A Worked Example: Refining a Nanobody Against a Type-4 Uracil-DNA Glycosylase

The target is a type-4 uracil-DNA glycosylase from Bacillota, possibly one domain of the full protein: MDRYEELVKEIALCKNCVLYEERNMAVAGSGSIGADLMLIGEGPGAEEDKNGVPFVGAAGRLLTDMLDAVDIDRDKLYVTNIVKCRPPKNRTPKDEEAAACLPYLQRQLEIIDPKVILLLGATALRYVLSPNLRITRDRGTWHQVDGRWIMATFHPAALLRDPRKKPDSFDDMVSLKLKIRELGLDV
The binder is a nanobody, and its starting sequence is: QVQLVESGGGLVQAGGSLRLSCAASGYTPLILEVGWFRQAPGKEREGVAAMHIVLSSTLYADSVKGRFTISRDKGKNTVYLQMDSLKPEDTATYYCAALTVSRGRSGFDHWGQGTQVTVSS

Co-folded model of the target and the binder:
């Protein structure tokens, strides 16, 4: 509780990489700090930057619809991104920007201590699991790391650009629900 | 650009302890995992311990579980291997290695020069 509030304040004032220069506001994360399921995306888009809340634009609304389709309540989970500040024109974060921001994700993982992590897109997969994994090949595969279960799926923004990816993503959402049920988690 | 330098090796009596350090420098690529490996004369290099930086998870070879501990200094790019209850069979050159975000092959892509650990009976 107090640890999390301090983290959010640090993120809001952060100037550790160049992304702070053009952001409107940093976006730490949102949801339950007691969540068993944590979602990690790439970074804030325009609407997220404006509102200070992750996944509230078109991609965020699609994410909510996909969770609803498998009866996962977004209000019970925690959502964040690799970088907390919007890259100009929504470009992919550079390695040095991610490096400067990843200590915040480490602290979020320590505080929330989720049992299940869903990685949204190639950037989250690269930095959280391994740069040797590729989203098109490795999505949908479960990894057990020190008692946590981690799976990657396409970022919702990729589904907006190419709806042909939606069947694979739905299969991943079903797999997520089945894992949550297997573990007896309240999500 | 990543440079790994091991230190802390030496000669120690069986049952003793050593602490190895791996200091990393480099701005890019980002280090995501650090591992300790060892190679004794006439043997293949083997993994000893590894730490995933973002997930803060650790993995140990069975031969060292309960005796060795990998840790890191959060404020510095330094990873440690605390080696307790050392045995003569732990004698080897110890290497630290890093998996970075750079594009490459599977497995660790940067290696230190190694530090000698000798455990006398």
């Amino acid at each position: 509780m107090d640890r999390y509030e301090e983290l959010v304040k640090e993120i809001a004032l952060c100037k550790n990489c160049v992304l702070y220069e053009e952001r409107n506001m940093a976006v730490a994360g949102s949801g339950s700090i007691g969540a068993d399921l944590m979602l990690i995306g790439e970074g804030p888009g325009a609407e997220e930057d404006k509102n200070g809340v992750p996944f509230v634009g078109a991609a965020g609304r699609l994410l909510t619809d996909m969770l609803d389709a498998v009866d996962i309540d977004r209000d019970k989970l925690y959502v964040t991104n690799i970088v907390k500040c919007r890259p100009p024109k929504n470009r992919t974060p550079k390695d040095e920007e991610a490096a400067a921001c990843l200590p915040y994700l480490q602290r979020q993982l320590e505080i929330i201590d989720p049992k299940v992590i869903l990685l949204l897109g190639a950037t989250a997969l690269r930095y959280v699991l391994s740069p040797n994994l590729r989203i098109t090949r490795d999505r949908g595969t479960w990894h057990q790391v020190d008692g946590r279960w981690i799976m990657a799926t396409f970022h919702p923004a990729a589904l907006l650009r190419d709806p042909r990816k939606k069947p694979d993503s739905f299969d991943d959402m079903v797999s997520l629900k089945l894992k949550i049920r297997e573990l007896g988690l309240d999500v | 650009q990543v440079q790994l330098v091991e230190s802390g090796g030496g000669l120690v009596q069986a049952g003793g302890s050593l602490r190895l350090s791996c200091a990393a420098s480099g701005y890019t690529p980002l280090i995501l995992e650090v591992g300790w490996f060892r190679q004794a004369p006439g043997k293949e290099r083997e993994g000893v311990a590894a730490m995933h930086i973002v997930l803060s998870s650790t993995l140990y070879a069975d031969s060292v579980k309960g005796r060795f501990t990998i840790s890191r200094d959060k404020g510095k790019n330094t990873v440690y291997l605390q080696m307790d209850s050392l045995k003569p069979e732990d004698t080897a050159t110890y290497y630290c290695a890093a998996l970075t975000v750079s594009r490459g092959r599977s497995g660790f892509d940067h290696w230190g020069q190694g530090t000698q650990v000798t455990v006398s009976s």

Enzymes of this family remove uracil from DNA. Every structure and binding outcome here is computed, not measured, so whether any of these designs really binds is unknown. Residues are numbered straight along each chain, not by an antibody scheme.

The site on the target combines a nonpolar centre with a polar rim. Helices supply Ala99, Leu102, Leu105, Tyr127 and Val128, strands supply Val145 and Ile150, and a loop adds Pro131. Around them lie Asp95, Arg126, Asn132, Arg134 and Asp146. The nanobody meets this surface with its three variable loops, CDR1, CDR2 and CDR3. In the starting model, binder Leu30 and Leu32 (CDR1) lie against Tyr127, Leu55 (CDR2) sits among Val128, Val145 and Ile150, and Val101 (CDR3) touches Asp95 and Tyr127. Each step below changes the reference, meaning the best design so far.

The first step makes three changes: Leu32 to Asn in CDR1, His52 to Lys in CDR2 and Val101 to Met in CDR3. The variant is superior by the score, so all three are carried forward. Leu32 packs against target Tyr127 and Pro131; Asn32 keeps Pro131, and its side chain hydrogen-bonds to the backbone of Tyr127. The side chain of His52 hydrogen-bonds to the backbone of Val128 and Leu129, whereas Lys52 keeps only Leu129 but adds packing on Val145. Met101 retains a backbone hydrogen bond to Arg126, gives up Asp95, and packs on Arg126, Tyr127 and Pro131. Methionine's larger nonpolar side chain may help, though nothing separates the three changes.

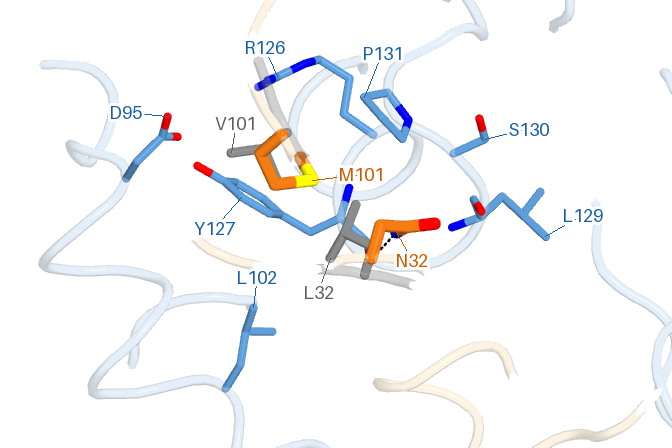
Binder changes Val101 to Met and Leu32 to Asn near target Tyr127, Arg126 and Pro131, with old side chains gray, new ones orange and target residues blue. Only one of the repeated predictions is pictured each time, with dashes for its possible hydrogen bonds; only those that persist from model to model count as bonds in the text.

The second step changes Val54 to Trp in CDR2 and Gly107 to Gln in CDR3. Computed binding goes down sharply, and the reference stands. Val54 nestles against target Leu102, Leu105 and Val128, while Gly107 only grazes Asn132. The model finds no placement of the variant it can trust, so no new contacts can be read. Tryptophan is much bulkier than valine and may not fit the space, although Gln107 could share the blame.

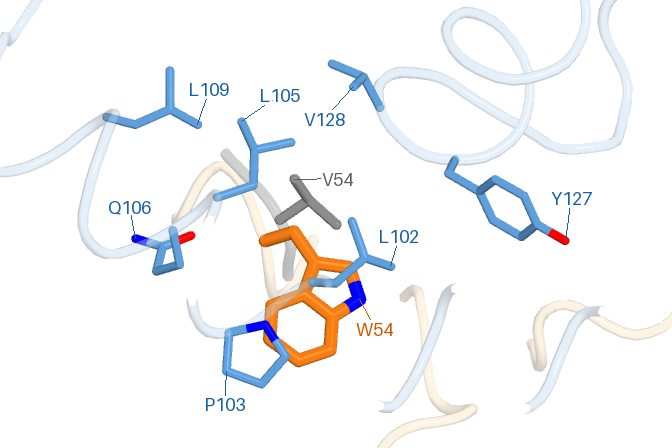
Binder change Val54 to Trp, shown with target Leu102, Leu105 and Val128.

The third step combines Asn32 to Ser, Thr58 to Asn in CDR2, and Met101 to Glu. It is expected to reduce affinity greatly, and none of it is kept. Ser32 still touches Pro131 but loses the hydrogen bond to the backbone of Tyr127. Glu101 has only a faint contact with Pro131, where Met101 had a backbone hydrogen bond to Arg126 and packing on three residues. Asn58 holds no lasting contact, and neighbouring Ser57 loses Asp146. A charged side chain is probably a poor substitute for a nonpolar one against Tyr127 and Pro131.

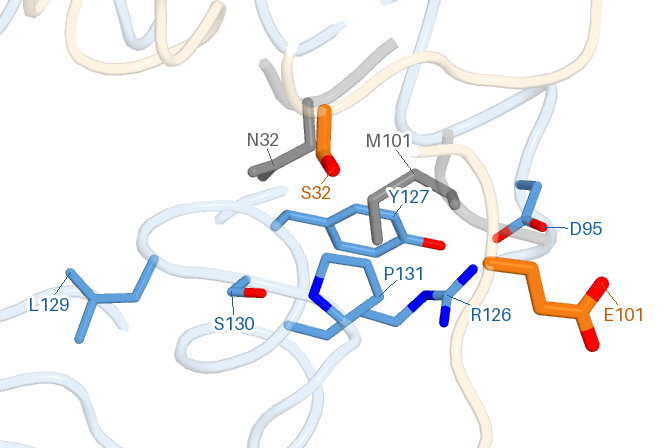
Binder changes Met101 to Glu and Asn32 to Ser, shown with target Arg126, Tyr127 and Pro131.

In the fourth step, Leu55 becomes Tyr and Leu99, in CDR3, becomes Lys. The pair is far inferior by the score, leaving the reference as it was. Leu55 packs on target Val128, Val145 and Ile150 and makes a backbone hydrogen bond to Arg148; Leu99 rests on Pro131. The variant has no reliable modelled pose. Both new side chains bring polarity to nonpolar contacts, a likely cost, but the two effects cannot be told apart.

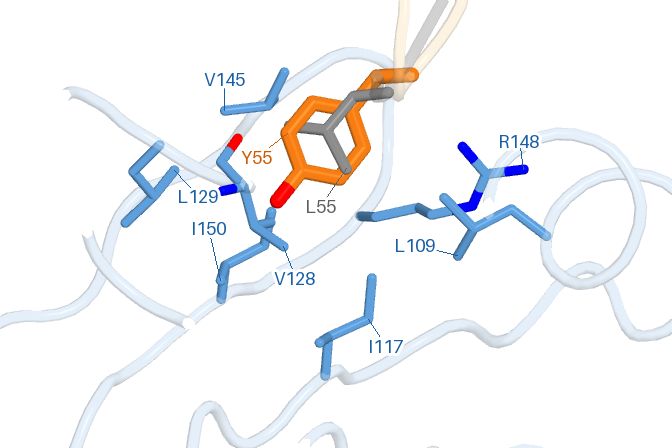
Binder change Leu55 to Tyr, shown with target Val128, Val145 and Ile150.

The fifth step changes Leu55 to Asn, Thr58 to Ala and Ser106, in CDR3, to Gln. Computed binding again falls by a large margin, and the reference is unchanged. Thr58 and Ser106 make only marginal contacts, with Asp146 and Asn132 respectively, so Leu55 has the most to lose. The prediction gives no dependable pose from which to judge the replacements. A polar amide among Val128, Val145 and Ile150 is a plausible cause, not an isolated one.

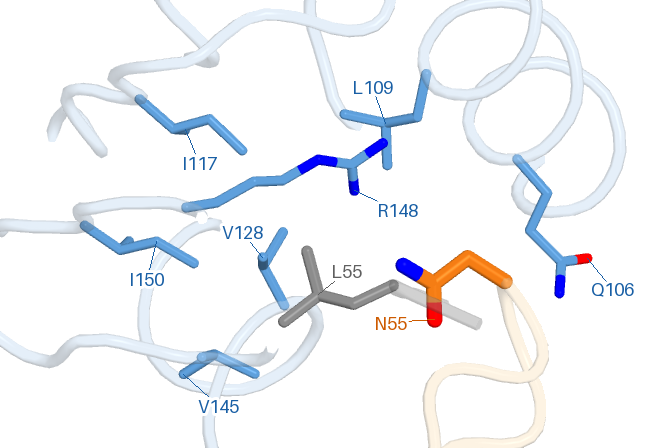
Binder change Leu55 to Asn, laid onto the earlier design's pose beside target Val128, Val145 and Ile150.

The sixth step pairs Asn32 to Leu, which restores the starting residue, with Val54 to Ser. The result is far inferior by the score, and both changes are dropped. In the reference, Asn32 bonds to the backbone of Tyr127 and touches Pro131, while Val54 packs on Leu102, Leu105 and Val128. No pose of the variant is trustworthy. Serine offers less nonpolar surface than valine to those three residues, which may matter, but the part played by Leu32 stays unresolved.

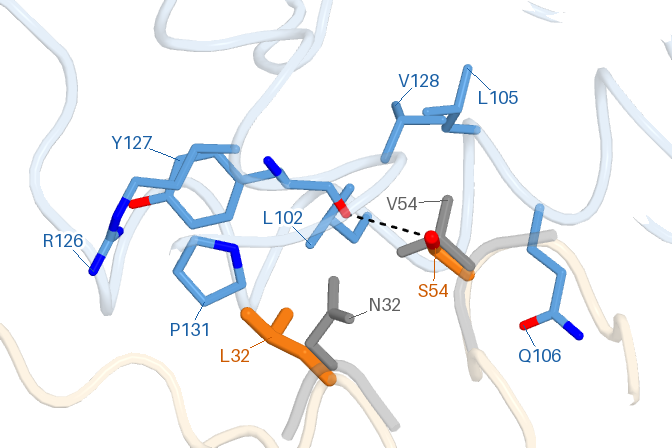
Binder changes Val54 to Ser and Asn32 to Leu, shown with target Leu102, Leu105, Tyr127 and Val128.

The seventh step changes Leu99 to Gly and Gly107 to Glu. Computed binding is essentially level with the reference, which is retained. Gly99 has no lasting contact where Leu99 had Pro131, but Glu107 gains a hydrogen bond to target Ser130. Elsewhere, Met101 picks up Ala99 and Leu102 while losing Arg126, Ser102 bonds to Asp95, Asn32 loses Pro131, and Val54 loses Val128. These gains and losses may roughly offset one another.

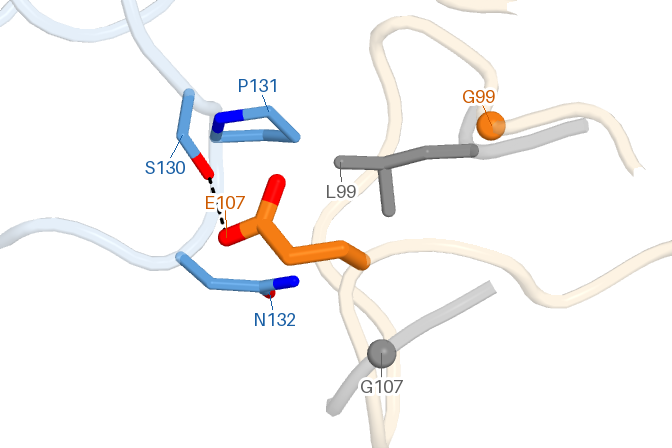
Binder changes Leu99 to Gly and Gly107 to Glu, shown with target Ser130, Pro131 and Asn132.

The eighth step changes Asn32 to Asp and Gly107 to Ser. It is expected to reduce affinity greatly, so the reference stays. Asn32 makes its side-chain hydrogen bond to the backbone of Tyr127 and packs on Pro131; Gly107 hardly meets Asn132. The variant yields no confident placement, so the contacts cannot explain the drop. Aspartate is close to asparagine in size but carries a negative charge, which may be unwelcome beside Tyr127 and Pro131.

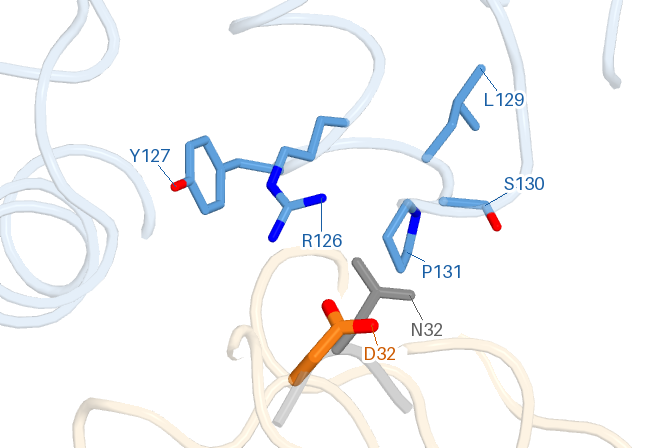
Binder change Asn32 to Asp, shown with target Tyr127 and Pro131.

The ninth step changes Asn32 to Ile and Arg103, in CDR3, to Ser. By the score this variant is superior, and both changes enter the reference. Ile32 packs on Tyr127 and Pro131, giving up the hydrogen bond made by Asn32. Arg103 lies against target Arg126, a residue of like charge; Ser103 only skims Asn132. Met101 gains Asp95 but loses its backbone hydrogen bond to Arg126. Relief of the repulsion between the two arginines may contribute, as may the nonpolar fit of Ile32.

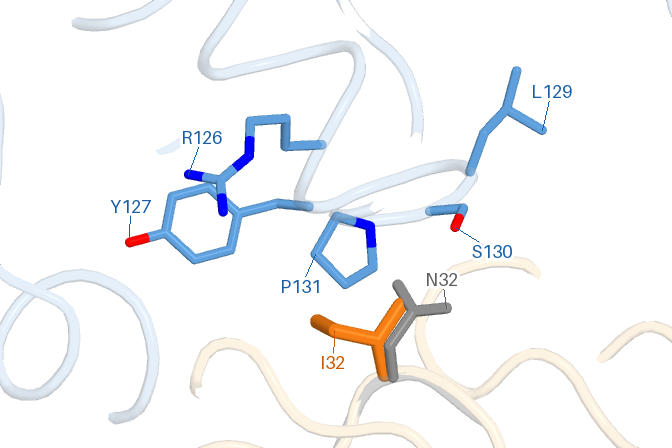
Binder change Asn32 to Ile, shown with target Tyr127 and Pro131.

The tenth step makes two neighbouring changes in CDR2, Ser56 to Asn and Ser57 to Gly. Computed binding goes up, and both are carried forward. The changed residues do not show why: Asn56, like Ser56, makes slight contact with Asp146, and Gly57 trades packing on Asp146 for faint touches on Val145 and Asp146. The gains lie elsewhere. Leu59 now packs on Val145, and Gly104 makes a backbone hydrogen bond to Asn132, though Arg105 comes near the like-charged Arg134.

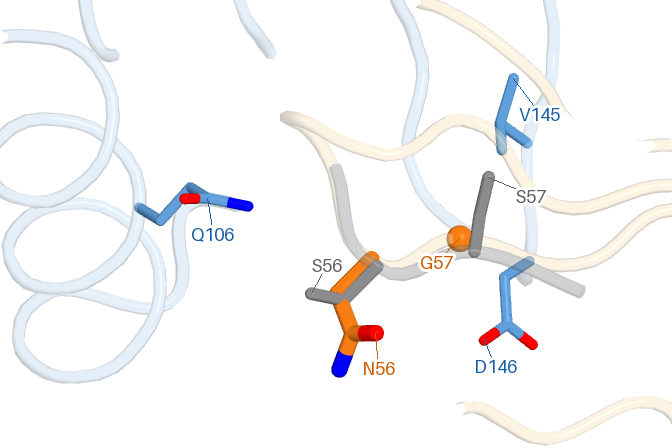
Binder changes Ser57 to Gly and Ser56 to Asn, shown with target Val145 and Asp146.

The eleventh step changes three CDR3 residues: Leu99 to Ser, Met101 to Thr and Ser103 to Pro. The variant is inferior by the score and is set aside. Ser99 keeps Pro131 and adds a hydrogen bond to Asn132. Thr101 bonds to Asp95 and, through its backbone, to Arg126, but loses the packing of Met101 on Tyr127 and Pro131. Pro103 loses the hydrogen bond Ser103 makes to Asn132, and the one from Gly104 goes too. The new polar contacts apparently do not repay the lost ones.

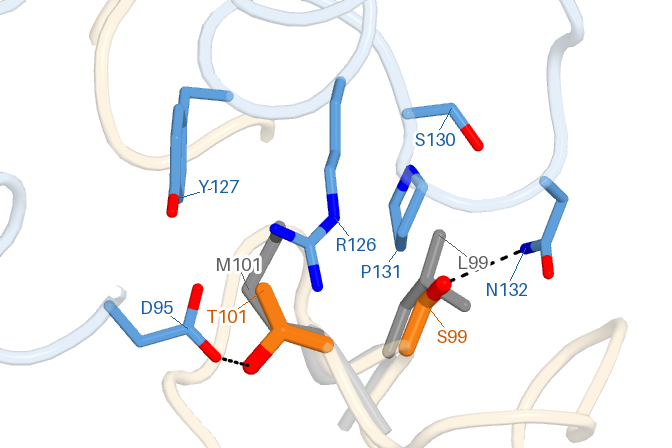
Binder changes Met101 to Thr and Leu99 to Ser, shown with target Asp95, Tyr127, Pro131 and Asn132.

The twelfth step changes Leu55 to Phe and Thr58 to Ile. Computed binding goes down, and the reference stays. Phe55 keeps Val128 and Val145 and even adds Ile150, while Ile58 gains a backbone hydrogen bond to Asp146. Against that, Lys52 loses its packing on Val145, and the backbone hydrogen bond to Asn132 passes from Gly104 to Arg105. The contacts alone do not account for the decline.

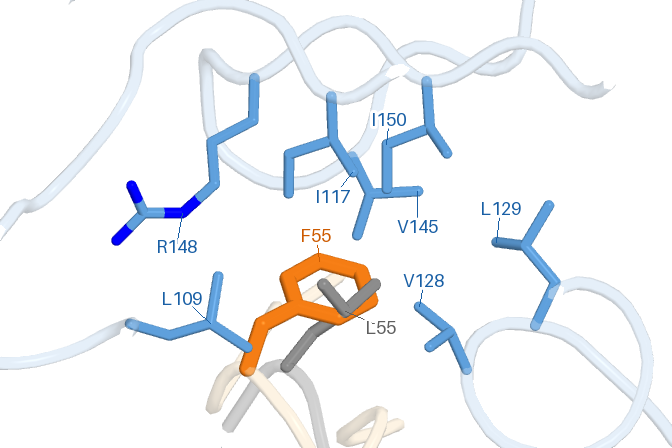
Binder change Leu55 to Phe, shown with target Val128, Val145 and Ile150.

The thirteenth step combines Leu30 to Ser, Thr100 to Phe and Arg105 to Ile. It is expected to reduce affinity, and nothing is carried forward. Ser30 loses the packing of Leu30 on target Ala99 and Tyr127. Phe100 touches Pro131 no more firmly than Thr100 does. Ile105 removes the like charge facing Arg134 and packs on Asn132 and Arg134, yet Met101 loses Arg126 and Pro131. The loss of nonpolar surface at position 30 is one plausible reason among several.

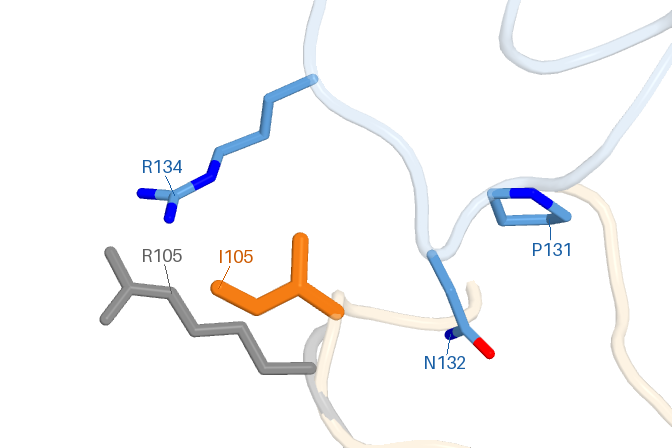
Binder change Arg105 to Ile, shown with target Asn132 and Arg134.

The fourteenth step changes Ile53, in CDR2, to Phe and Gly107 to Asn. The pair is inferior by the score, so the reference is kept. Phe53 preserves the backbone hydrogen bond that Ile53 makes to Gln106. Asn107 loses the backbone hydrogen bond of Gly107 to Asn132; Gly104 loses its own, and Ser106 gains one. The weaker hold on Asn132 may contribute, but the effect of Phe53 is not visible in its contacts.

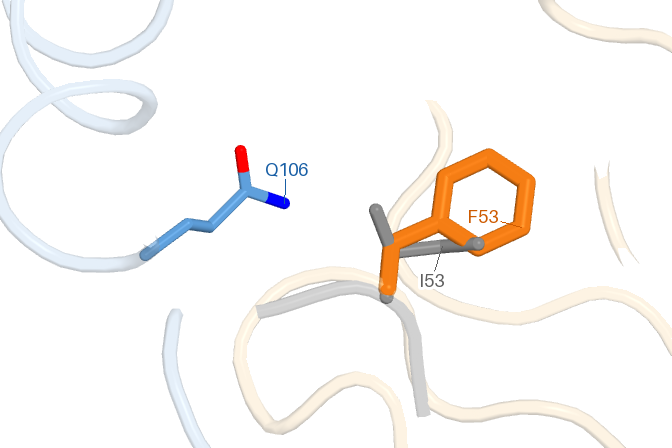
Binder change Ile53 to Phe, shown with target Gln106.

The fifteenth step changes Leu99 to Gly and Ser103 to Phe. Computed binding goes down, and neither change is kept. Gly99 barely reaches Pro131, and Phe103 has no lasting contact in place of the hydrogen bond from Ser103 to Asn132. Met101 loses Asp95 and Gly104 loses Asn132, while Leu30 gains Leu102 and Glu33 bonds to Ser130. Phenylalanine cannot replace serine's side-chain hydrogen bond, a likely part of the cost.

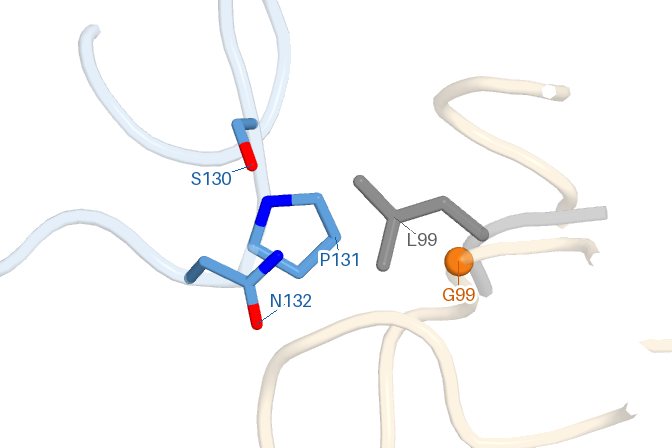
Binder change Leu99 to Gly, shown with target Ser130, Pro131 and Asn132.

The best design overall is therefore the one reached at the tenth step, ranked far above the start by the score. It carries Ile32, Lys52, Asn56, Gly57, Met101 and Ser103: QVQLVESGGGLVQAGGSLRLSCAASGYTPLIIEVGWFRQAPGKEREGVAAMKIVLNGTLYADSVKGRFTISRDKGKNTVYLQMDSLKPEDTATYYCAALTMSSGRSGFDHWGQGTQVTVSS

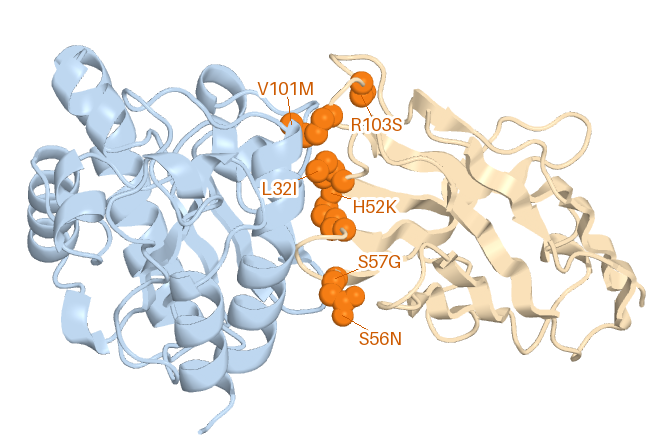
The whole final complex, with the target pale blue, the binder pale orange and the side chains that differ from the start as orange spheres.

Taken together, the predictions favor a binder that covers the target's nonpolar centre and meets its rim with small or well-matched polar groups. Positions 30, 54, 55 and 101 carry much of the interface and appear to want nonpolar side chains: Leu30 on Ala99 and Tyr127, Val54 on Leu102, Leu105 and Val128, Leu55 on Val128 and Val145, and Met101 on Tyr127 and Pro131. Trp or Ser at 54, Tyr, Asn or Phe at 55, and Glu or Thr at 101 all appear in inferior variants, always alongside other changes. Position 32 does best with Ile against Tyr127 and Pro131; Asn serves in an earlier reference, and Ser and Asp occur only in poor variants. Lys52 suits the backbone of Leu129 and the side of Val145.

Around Asn132, Ser103 and the backbones of Gly104 and Gly107 supply hydrogen bonds, so small residues look sensible there, although Glu107 is tolerated in one pairing. Leu99 is useful on Pro131 but less clearly essential, since one variant with Gly99 matches its reference. The main things to avoid are polar or oversized side chains in the nonpolar centre and, more tentatively, positive charge facing Arg126. Because nearly every lesson comes from combined changes, single-residue variants would be the natural way to test them.